Q: The target is peptide deformylase from the Parcubacteria group: MTIITYPNPILRQKTSDIDVSKFGKSSLRELGKDMIKTMYKARGVGLAAPQIGENIRLAVIAKETSDRYPGEDLNLKQNIILINPYIIAHSVETDTLEEGCLSLPGVLVDVERSVWIKVRADDFRNRPYDFQARGFFARVVQHEVDHLDGVLIIDKKVL

The starting antibody Fv, with heavy (HC) and light (LC) chains each numbered sequentially, is: VH: EVQLQQSGPELVKPGASVKISCKASGYNFTFGTINWVKQSHGKSLEWIGDIYAAADQISYNQKFKARATLTVDKSSSTAYMELRSLTSEDSAVYYCVKGKNDFDPNWATSVWGTGTTVTVSS VL: DIVMTQSPASLAVSLGQRATISCRASKSDANTGNDLIHWYQQKPGQPPKLLIYLVSKLDSGVPVRFSGSGSGTDFTLNIHPVEEEDVATYYCQHTEDFISTFGSGTKLEIK

Backbone model:
């Protein structure tokens, strides 16, 4: 799939929640798999649906984000398809890392984010579930959720 | 600390092949890119290609594409570069290099390996 | 297939003075509006070290006497004031679409 770049207005739209039963479980899973393939082909760590021209609340995260450094606890076995993700809690503690974006070629900015978060999302049966994320994985989830809210890293530049 | 440890010096004859190893430590090897760079006597740097280990995605400099093969062994966190049909023009130091940024792979190369000297002599 | 032309090939500068190294790309990356130009320092017997990325951003730990500028096809590395430890060869690099090209290098010496 083609990755949409700034200043395309779809990147600034707030996404619509997905009703899995109306979208179709099989179709949504296929779209999520295609997004994962697109993400890896572009050598990215995450991808949000607006970046491929879809105004829906869907994002994908690479499993490798969960164990970027030796000693991180979370060892995801599969890539993550996030349906209707919302950050429902976050740490007061933050850290700052330089972030890029597949939709902003040639742009790197320092971005401050919470070091851990709690996320609510839906499974492929329209059932809500919660999970916690920390470290680099949490940073990538926050980055992709921002895309789903029309927020880009250029909005969050630190100095 | 991120480190890239390369295999030792190689002395080979024209027409032979060489396979150089690059062992990564201090980060999740499958997560990033490993680039390969040739430095000839006389100072020039030439990019050979790179490999994104997570997807086995490879880009080659067209000059090297017919003779170079980039591979990885994820279980040992080791990248390899094989160069075939060697001539004296291939005598150089070869570096493996990790890309700088995890969010977009189109960036500078930030951590350089120890270097491997290849000497092609008749 | 971009060609990076670097000048001068060598440069001798007095301590405390300004060294200026130029790098010219055979074409610009007009598609992104951003320039993917990076600068490296290589001391004898060592691998290259990243100094500056994306034209003007200093890598961690690089002294502020190093600066980068430029746009389009013309890019410059400045060193001011030049110190003894700056004796090295300097390379520019362009990256685009997973393809990388280096300049020919500039050797800096103290006169």
């Amino acid at each position: 799939m083609t990755i949409i770049t700034y200043p395309n207005p779809i990147l600034r739209q707030k996404t619509s929640d997905i009703d899995v039963s109306k979208f179709g479980k099989s179709s949504l899973r296929e779209l999520g798999k295609d997004m994962i393939k697109t993400m890896y082909k572009a050598r990215g760590v995450g991808l949000a649906a607006p970046q491929i021209g879809e105004n829906i609340r869907l994002a994908v995260i690479a499993k490798e984000t969960s164990d970027r450094y030796p000693g991180e606890d979370l060892n995801l076995k599969q890539n993550i398809i996030l349906i209707n993700p919302y950050i429902i809690a976050h740490s007061v503690e933050t850290d700052t890392l330089e972030e890029g974006c597949l939709s902003l070629p040639g742009v790197l900015v320092d971005v401050e984010r919470s070091v851990w978060i709690k996320v609510r999302a839906d499974d492929f049966r329209n059932r809500p579930y919660d999970f916690q994320a920390r470290g680099f994985f949490a940073r990538v989830v926050q980055h992709e959720v921002d895309h789903l809210d029309g927020v880009l890293i250029i909005d969050k530049k630190v100095l | 600390e991120v480190q890239l440890q390369q295999s030792g010096p190689e002395l080979v004859k024209p027409g032979a092949s060489v396979k150089i190893s690059c062992k990564a430590s201090g980060y999740n090897f499958t997560f990033g890119t490993i680039n390969w760079v040739k430095q000839s006597h006389g100072k020039s740097l030439e990019w050979i290609g790179d490999i994104y280990a997570a997807a086995d995605q490879i880009s080659y400099n067209q000059k090297f594409k017919a003779r170079a093969t980039l591979t990885v062994d994820k279980s040992s966190s080791t990248a390899y570069m094989e160069l075939r049909s060697l001539t004296s023009e291939d005598s150089a130091v070869y570096y493996c290099v990790k890309g700088k940024n995890d969010f977009d792979p189109n960036w500078a190369t930030s951590v350089w390996g120890t270097g491997t000297t290849v000497t092609v002599s008749s | 297939d971009i060609v990076m032309t670097q000048s001068p090939a060598s440069l001798a500068v007095s301590l405390g003075q300004r060294a200026t190294i130029s790098c010219r790309a055979s074409k610009s990356d007009a598609n992104t509006g951003n320039d993917l130009i990076h600068w490296y320092q290589q001391k004898p017997g060592q691998p290259p070290k990243l100094l500056i990325y994306l034209v003007s951003k200093l890598d961690s730990g690089v002294p502020v006497r190093f600066s980068g500028s430029g746009s389009g096809t013309d890019f410059t590395l400045n060193i001011h004031p030049v110190e003894e430890e700056d004796v090295a060869t300097y390379y520019c690099q362009h990256t685009e679409d997973f393809i990388s090209t280096f300049g020919s290098g500039t050797k800096l010496e103290i006169k």

A: All structures and effects on binding here are computed, not measured.

Q: Would HC Y52D leave the antibody a worse or a better predicted binder?

A: Far worse. In CDR-H2, HC Tyr52 rests against target Tyr40 and Arg43. With aspartate, the antibody cannot be placed reliably, suggesting that a negative charge near the arginine is no replacement for the ring.

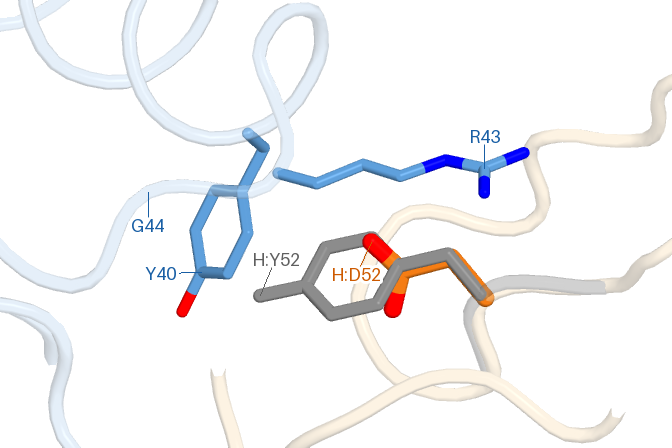
HC Y52D laid onto the parent's pose, with the old side chain gray, the new one orange, and target Tyr40, Arg43 and Gly44 blue. Dashes in these pictures mark polar contacts in a single prediction; a bond that most other predictions lack is treated as absent in the text.

Q: Rate HC Y27F with HC Y52F: helps, hurts, or neutral?

A: Neutral in the prediction, so the parent sequence stays. HC Phe52 keeps both contacts of the tyrosine, so that hydroxyl looks dispensable. In CDR-H1, HC residue 27 leaves target Tyr69 and only grazes Arg68.

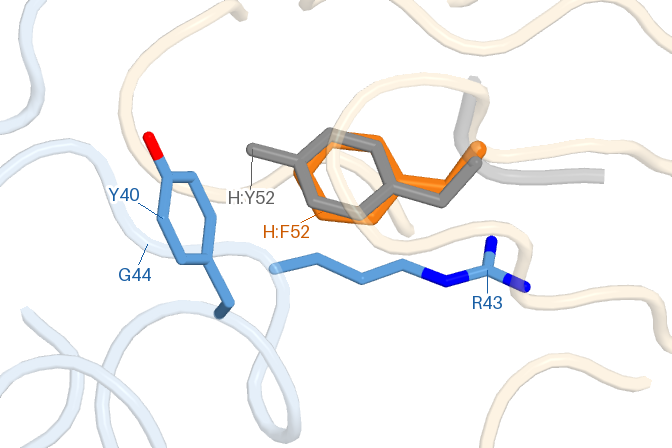
HC Y52F beside target Tyr40, Arg43 and Gly44.

Q: Is the design with HC A54L, LC L36H and LC L54M a better binder than the parent sequence?

A: No, it is predicted to be much poorer, with no dependable binding mode. In the parent, HC Ala54 touches target Tyr40, LC Leu36 brushes target Gly106, and LC Leu54 lies against target Gly106 and Leu108. Crowding or added polarity could be responsible, but the substitutions cannot be separated.

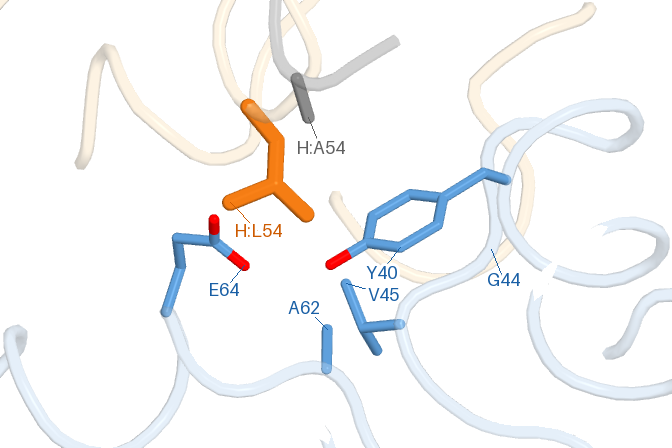
HC A54L among target Tyr40, Val45 and Glu64.

Q: Would HC F103V weaken or strengthen modelled binding?

A: Weaken it greatly. HC Phe103, in CDR-H3, fills a pocket lined by target Val45, Glu99, Gly100, Phe136, Arg139, Val140 and His143. Short, branched valine probably cannot span it, and no convincing complex emerges.

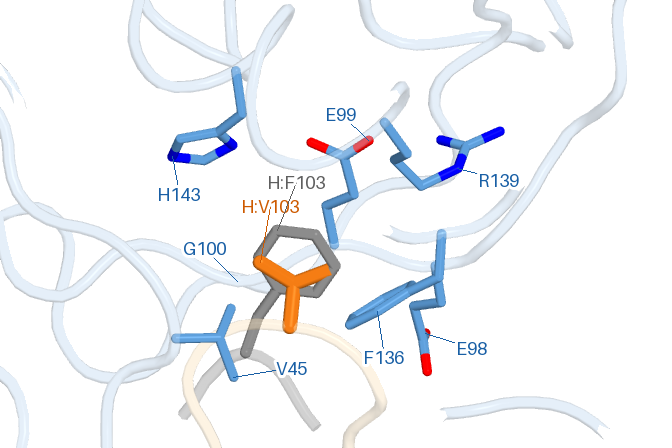
HC F103V with target Val45, Phe136, Arg139 and His143.

Q: Does HC F103Y help, hurt, or make no difference?

A: It hurts predicted binding badly. Tyrosine keeps most of the pocket contacts but loses target His143. That loss alone hardly explains so large a drop; burying a hydroxyl without a hydrogen-bond partner may add to the cost.

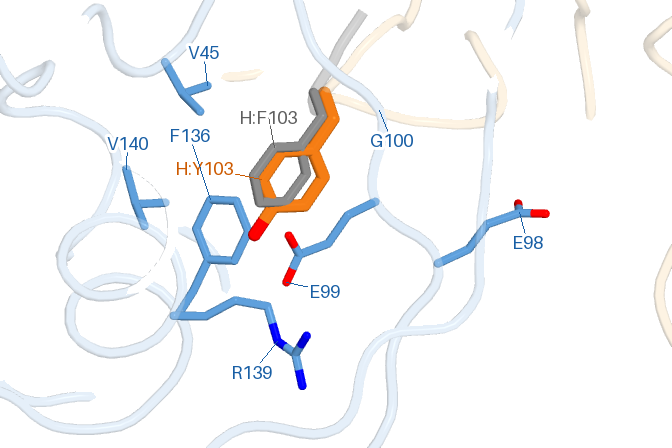
HC F103Y with target Val45, Phe136, Arg139 and Val140.

Q: Does the HC F31L design bind better than the parent sequence?

A: Yes, it is the better predicted binder and becomes the parent sequence. In CDR-H1, leucine keeps the phenylalanine's contacts with target Glu64, Thr65 and Phe136 while giving up Val45 and Arg68. Lost contacts do not explain a gain, though a smaller, flexible hydrophobic group may fit more easily.

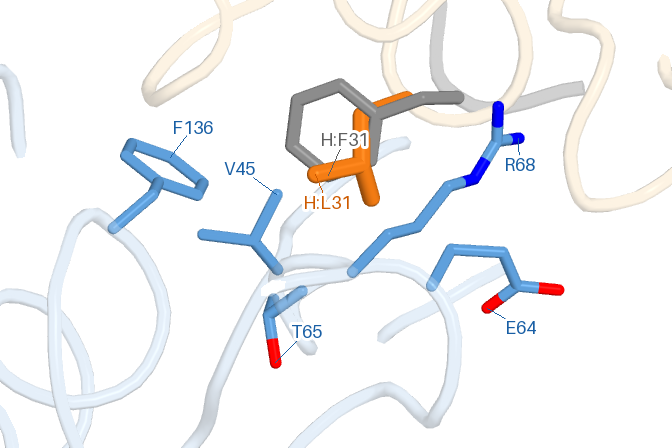
HC F31L near target Val45, Glu64, Thr65, Arg68 and Phe136.

Q: Would LC K57N with LC F98T loosen or tighten the antibody's hold on the target?

A: Loosen it greatly by prediction, with no trustworthy placement. LC Lys57 in CDR-L2 hydrogen-bonds to the backbone of target Leu108, and LC Phe98 in CDR-L3 covers target Ala42 and Arg43. The shorter polar replacements may reach neither patch.

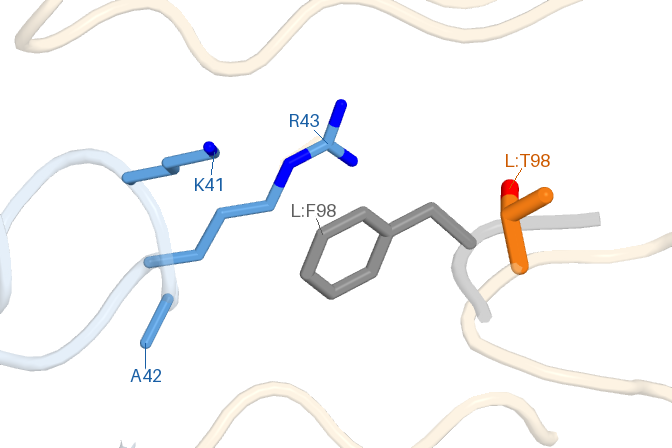
LC F98T beside target Lys41, Ala42 and Arg43.

Q: How does HC S59P rate: helpful, harmful, or neutral?

A: Harmful to computed binding. HC Ser59 in CDR-H2 hydrogen-bonds to target Arg43, whereas proline, lacking a hydroxyl, can only lean on it. HC Thr33 gains contact with that arginine, but HC Gln57 stops packing against target Lys41, and HC Tyr52 loses the hydrogen bond it makes to the target's Gly44 backbone in the current parent.

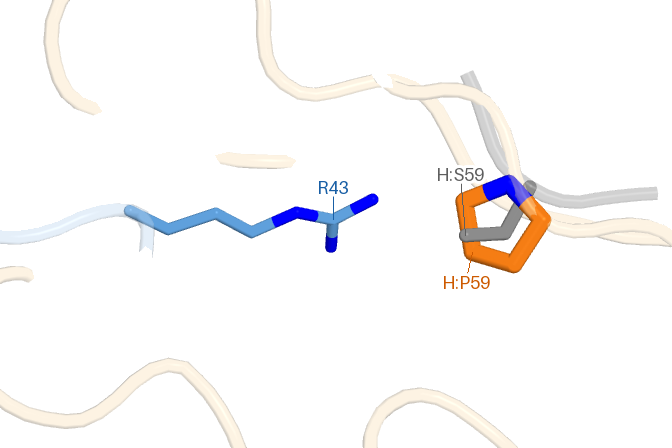
HC S59P beside target Arg43.

Q: Is the design with LC Y53H and LC F98L better than the parent sequence?

A: No, its expected binding is far poorer and its placement uncertain. Framework residue LC Tyr53 hydrogen-bonds to target Glu98 and lies against Glu98 and Leu108. Histidine may fall short of them, and leucine may cover target Ala42 and Arg43 less well than LC Phe98 does. Either could matter.

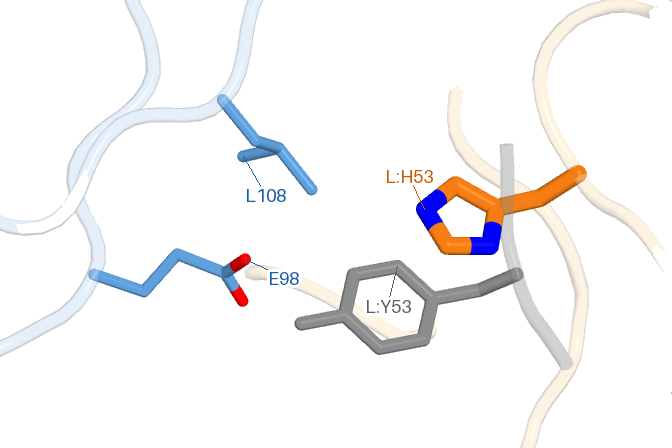
LC Y53H with target Glu98 and Leu108.

Q: Would HC D50G, HC F103S and LC F98W together improve or worsen binding?

A: Worsen it sharply in the model, leaving no reliable complex. Glycine cannot make HC Asp50's salt bridge to target Arg43, serine removes the pocket-filling ring, and tryptophan adds bulk beside target Ala42 and Arg43. Their separate costs are unknown.

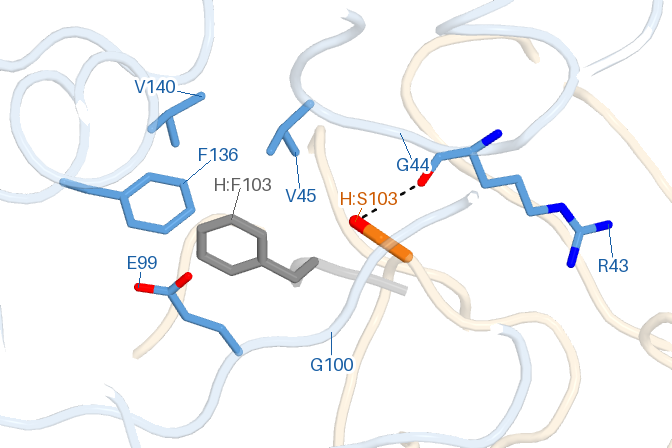
HC F103S with target Val45, Glu99, Phe136 and Val140.

Q: Rate HC Y52N, HC D102G and LC L54I together: helps, hurts, or neutral?

A: Hurts, with a large predicted loss and no settled pose. The HC Tyr52 ring against target Arg43 is gone. HC Asp102 only skims target Val45 and Phe136, but glycine could loosen CDR-H3, while isoleucine changes the shape offered to target Gly106 and Leu108. No single cause is isolated.

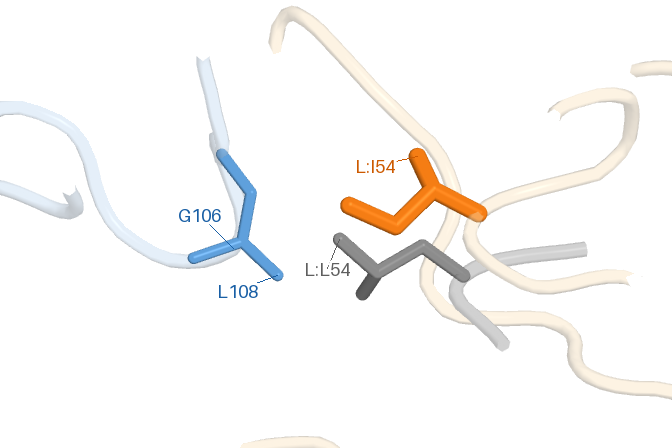
LC L54I beside target Gly106 and Leu108.

Q: Is the LC L36F design a better binder than the parent sequence?

A: No, it is modelled as poorer. This CDR-L1 leucine scarcely reaches target Gly106, whereas phenylalanine presses against both Pro105 and Gly106. The added contact does not explain the decline; perhaps the ring crowds this target loop.

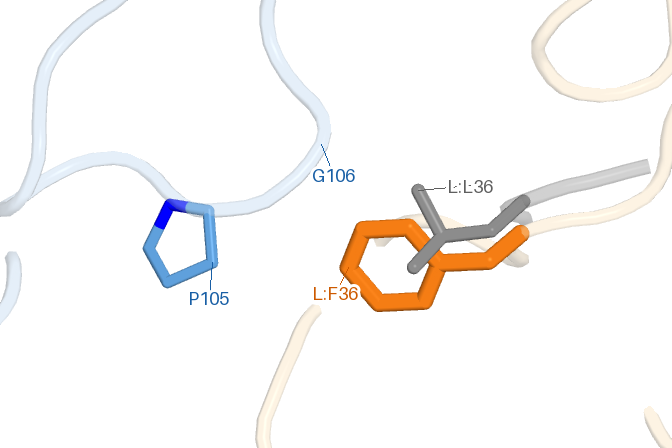
LC L36F beside target Pro105 and Gly106.

Q: With HC A55G and HC F103P, would the antibody bind more strongly or more weakly?

A: More weakly, the prediction says. Glycine nearly loses the alanine's contact with target Tyr40, and proline reaches only target Val45 and Phe136 in the pocket. HC Gln57 gains contact with target Tyr40 but loses hydrogen bonds to Arg43 and the Lys41 backbone, and HC Leu31 parts from target Thr65.

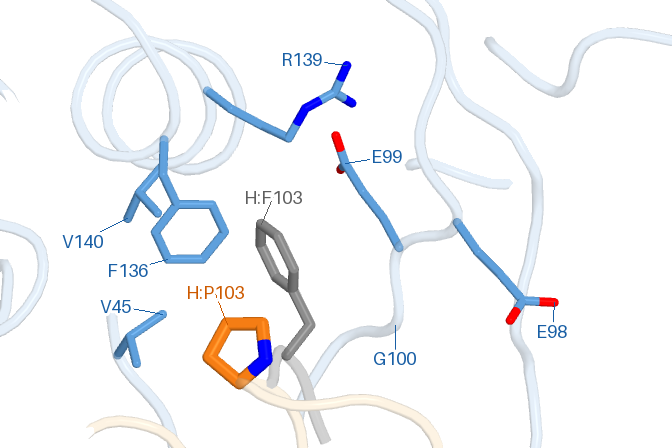
HC F103P with target Val45, Phe136, Arg139 and Val140.

Q: Do HC T30V, HC I58T and HC D104N together help, hurt, or change nothing?

A: They help predicted binding, and all three enter the parent sequence. HC Val30 settles against target Glu64, which threonine only grazes, while HC residue 58 still just brushes target Arg43. HC Asp104 scarcely meets target Gly100 and Cys101; asparagine packs against both and Leu102, and hydrogen-bonds to the target's Val45 backbone. A neutral amide may suit this spot better than a charge, but the gain belongs to the set.

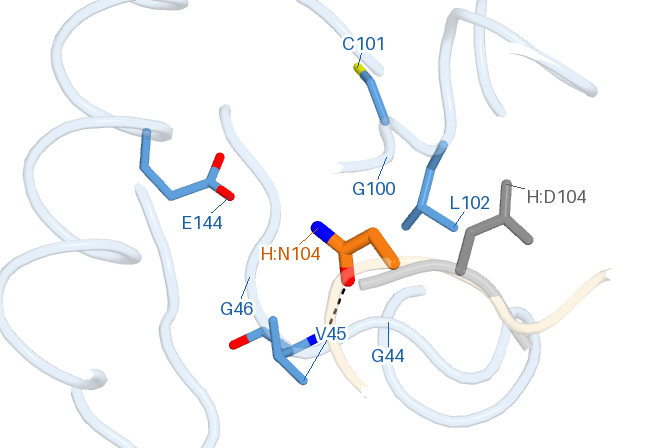
HC D104N among target Val45, Gly100, Cys101 and Leu102.

Q: Does the HC F103A design improve on the parent sequence?

A: No, it is a poorer predicted binder. Alanine retains only target Phe136 from the pocket and loses a backbone-to-backbone hydrogen bond with target Gly100. HC Asn104 also loses contact with target Cys101. A methyl group presumably leaves the pocket mostly empty.

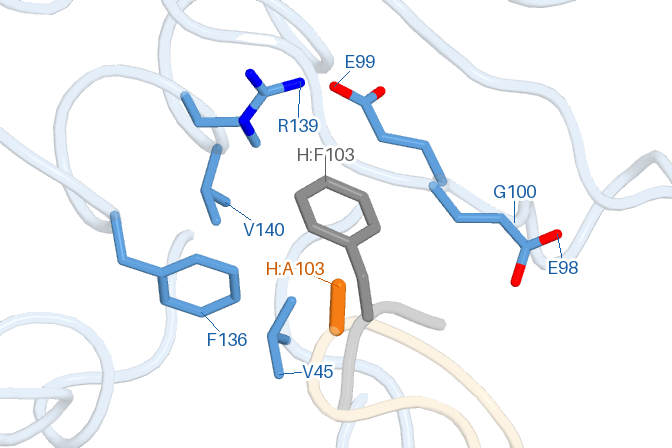
HC F103A with target Val45, Gly100 and Phe136.

Q: Would HC Y52W with HC D102P give a poorer binder or a better one?

A: A better one, as computed, and both substitutions are kept. Tryptophan gives up the tyrosine's hydrogen bond to target Gly44 but spreads across Tyr40, Arg43 and Gly44. Proline rests on target Phe136, which aspartate only skims, and may stiffen CDR-H3. Either could supply the gain.

Nearby, HC Gln57 trades packing against target Lys41 for Arg43 and hydrogen-bonds to the Tyr40 backbone, and HC Phe103 gains packing against target Gly100. HC Ala54 leaves target Tyr40, and HC Asn28 loses a hydrogen bond to the target's Glu64 backbone.

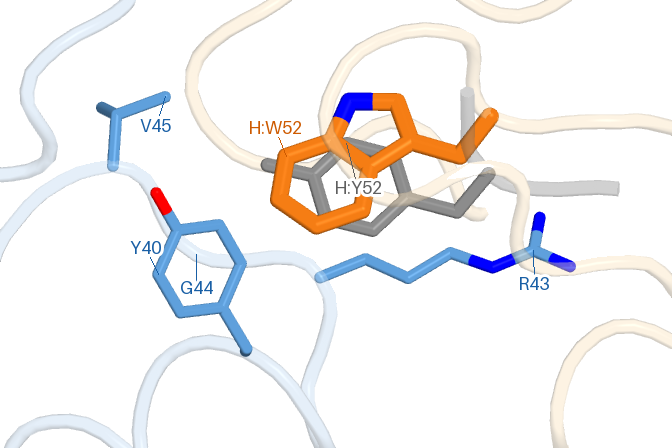
HC Y52W beside target Tyr40, Arg43, Gly44 and Val45.

Q: Which design is best overall?

A: The one carrying HC T30V, F31L, Y52W, I58T, D102P and D104N, which has a confidently modelled interface and is predicted to bind far better than the start: VH: EVQLQQSGPELVKPGASVKISCKASGYNFVLGTINWVKQSHGKSLEWIGDIWAAADQTSYNQKFKARATLTVDKSSSTAYMELRSLTSEDSAVYYCVKGKNPFNPNWATSVWGTGTTVTVSS VL: DIVMTQSPASLAVSLGQRATISCRASKSDANTGNDLIHWYQQKPGQPPKLLIYLVSKLDSGVPVRFSGSGSGTDFTLNIHPVEEEDVATYYCQHTEDFISTFGSGTKLEIK

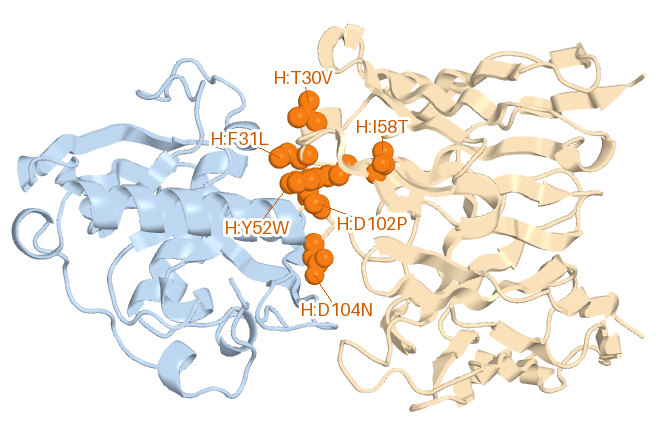
The whole final complex, with the target pale blue, the binder pale orange and side chains that differ from the start as orange spheres.

Q: What does this target want from a binder?

A: The predictions favor phenylalanine at HC 103, in the pocket around target Val45, Phe136 and His143. Every design with a smaller residue or tyrosine there fares worse. Around target Arg43, they favor an aromatic ring at HC 52, the salt bridge from HC Asp50, and hydrogen bonds from HC Gln57 and Ser59. Leucine is preferred to phenylalanine at HC 31.

HC Val30, Trp52, Thr58, Pro102 and Asn104 are supported only in combination, and the HC Asn104 contacts are not evident in the final model.

The predictions also favor keeping LC Tyr53, Leu54 and Lys57 around target Leu108, and LC Phe98 against target Ala42 and Arg43, though that evidence likewise comes from combined substitutions. They argue against small polar residues at HC 52, proline at HC 59 and phenylalanine at LC 36, where more contact comes with poorer predicted binding.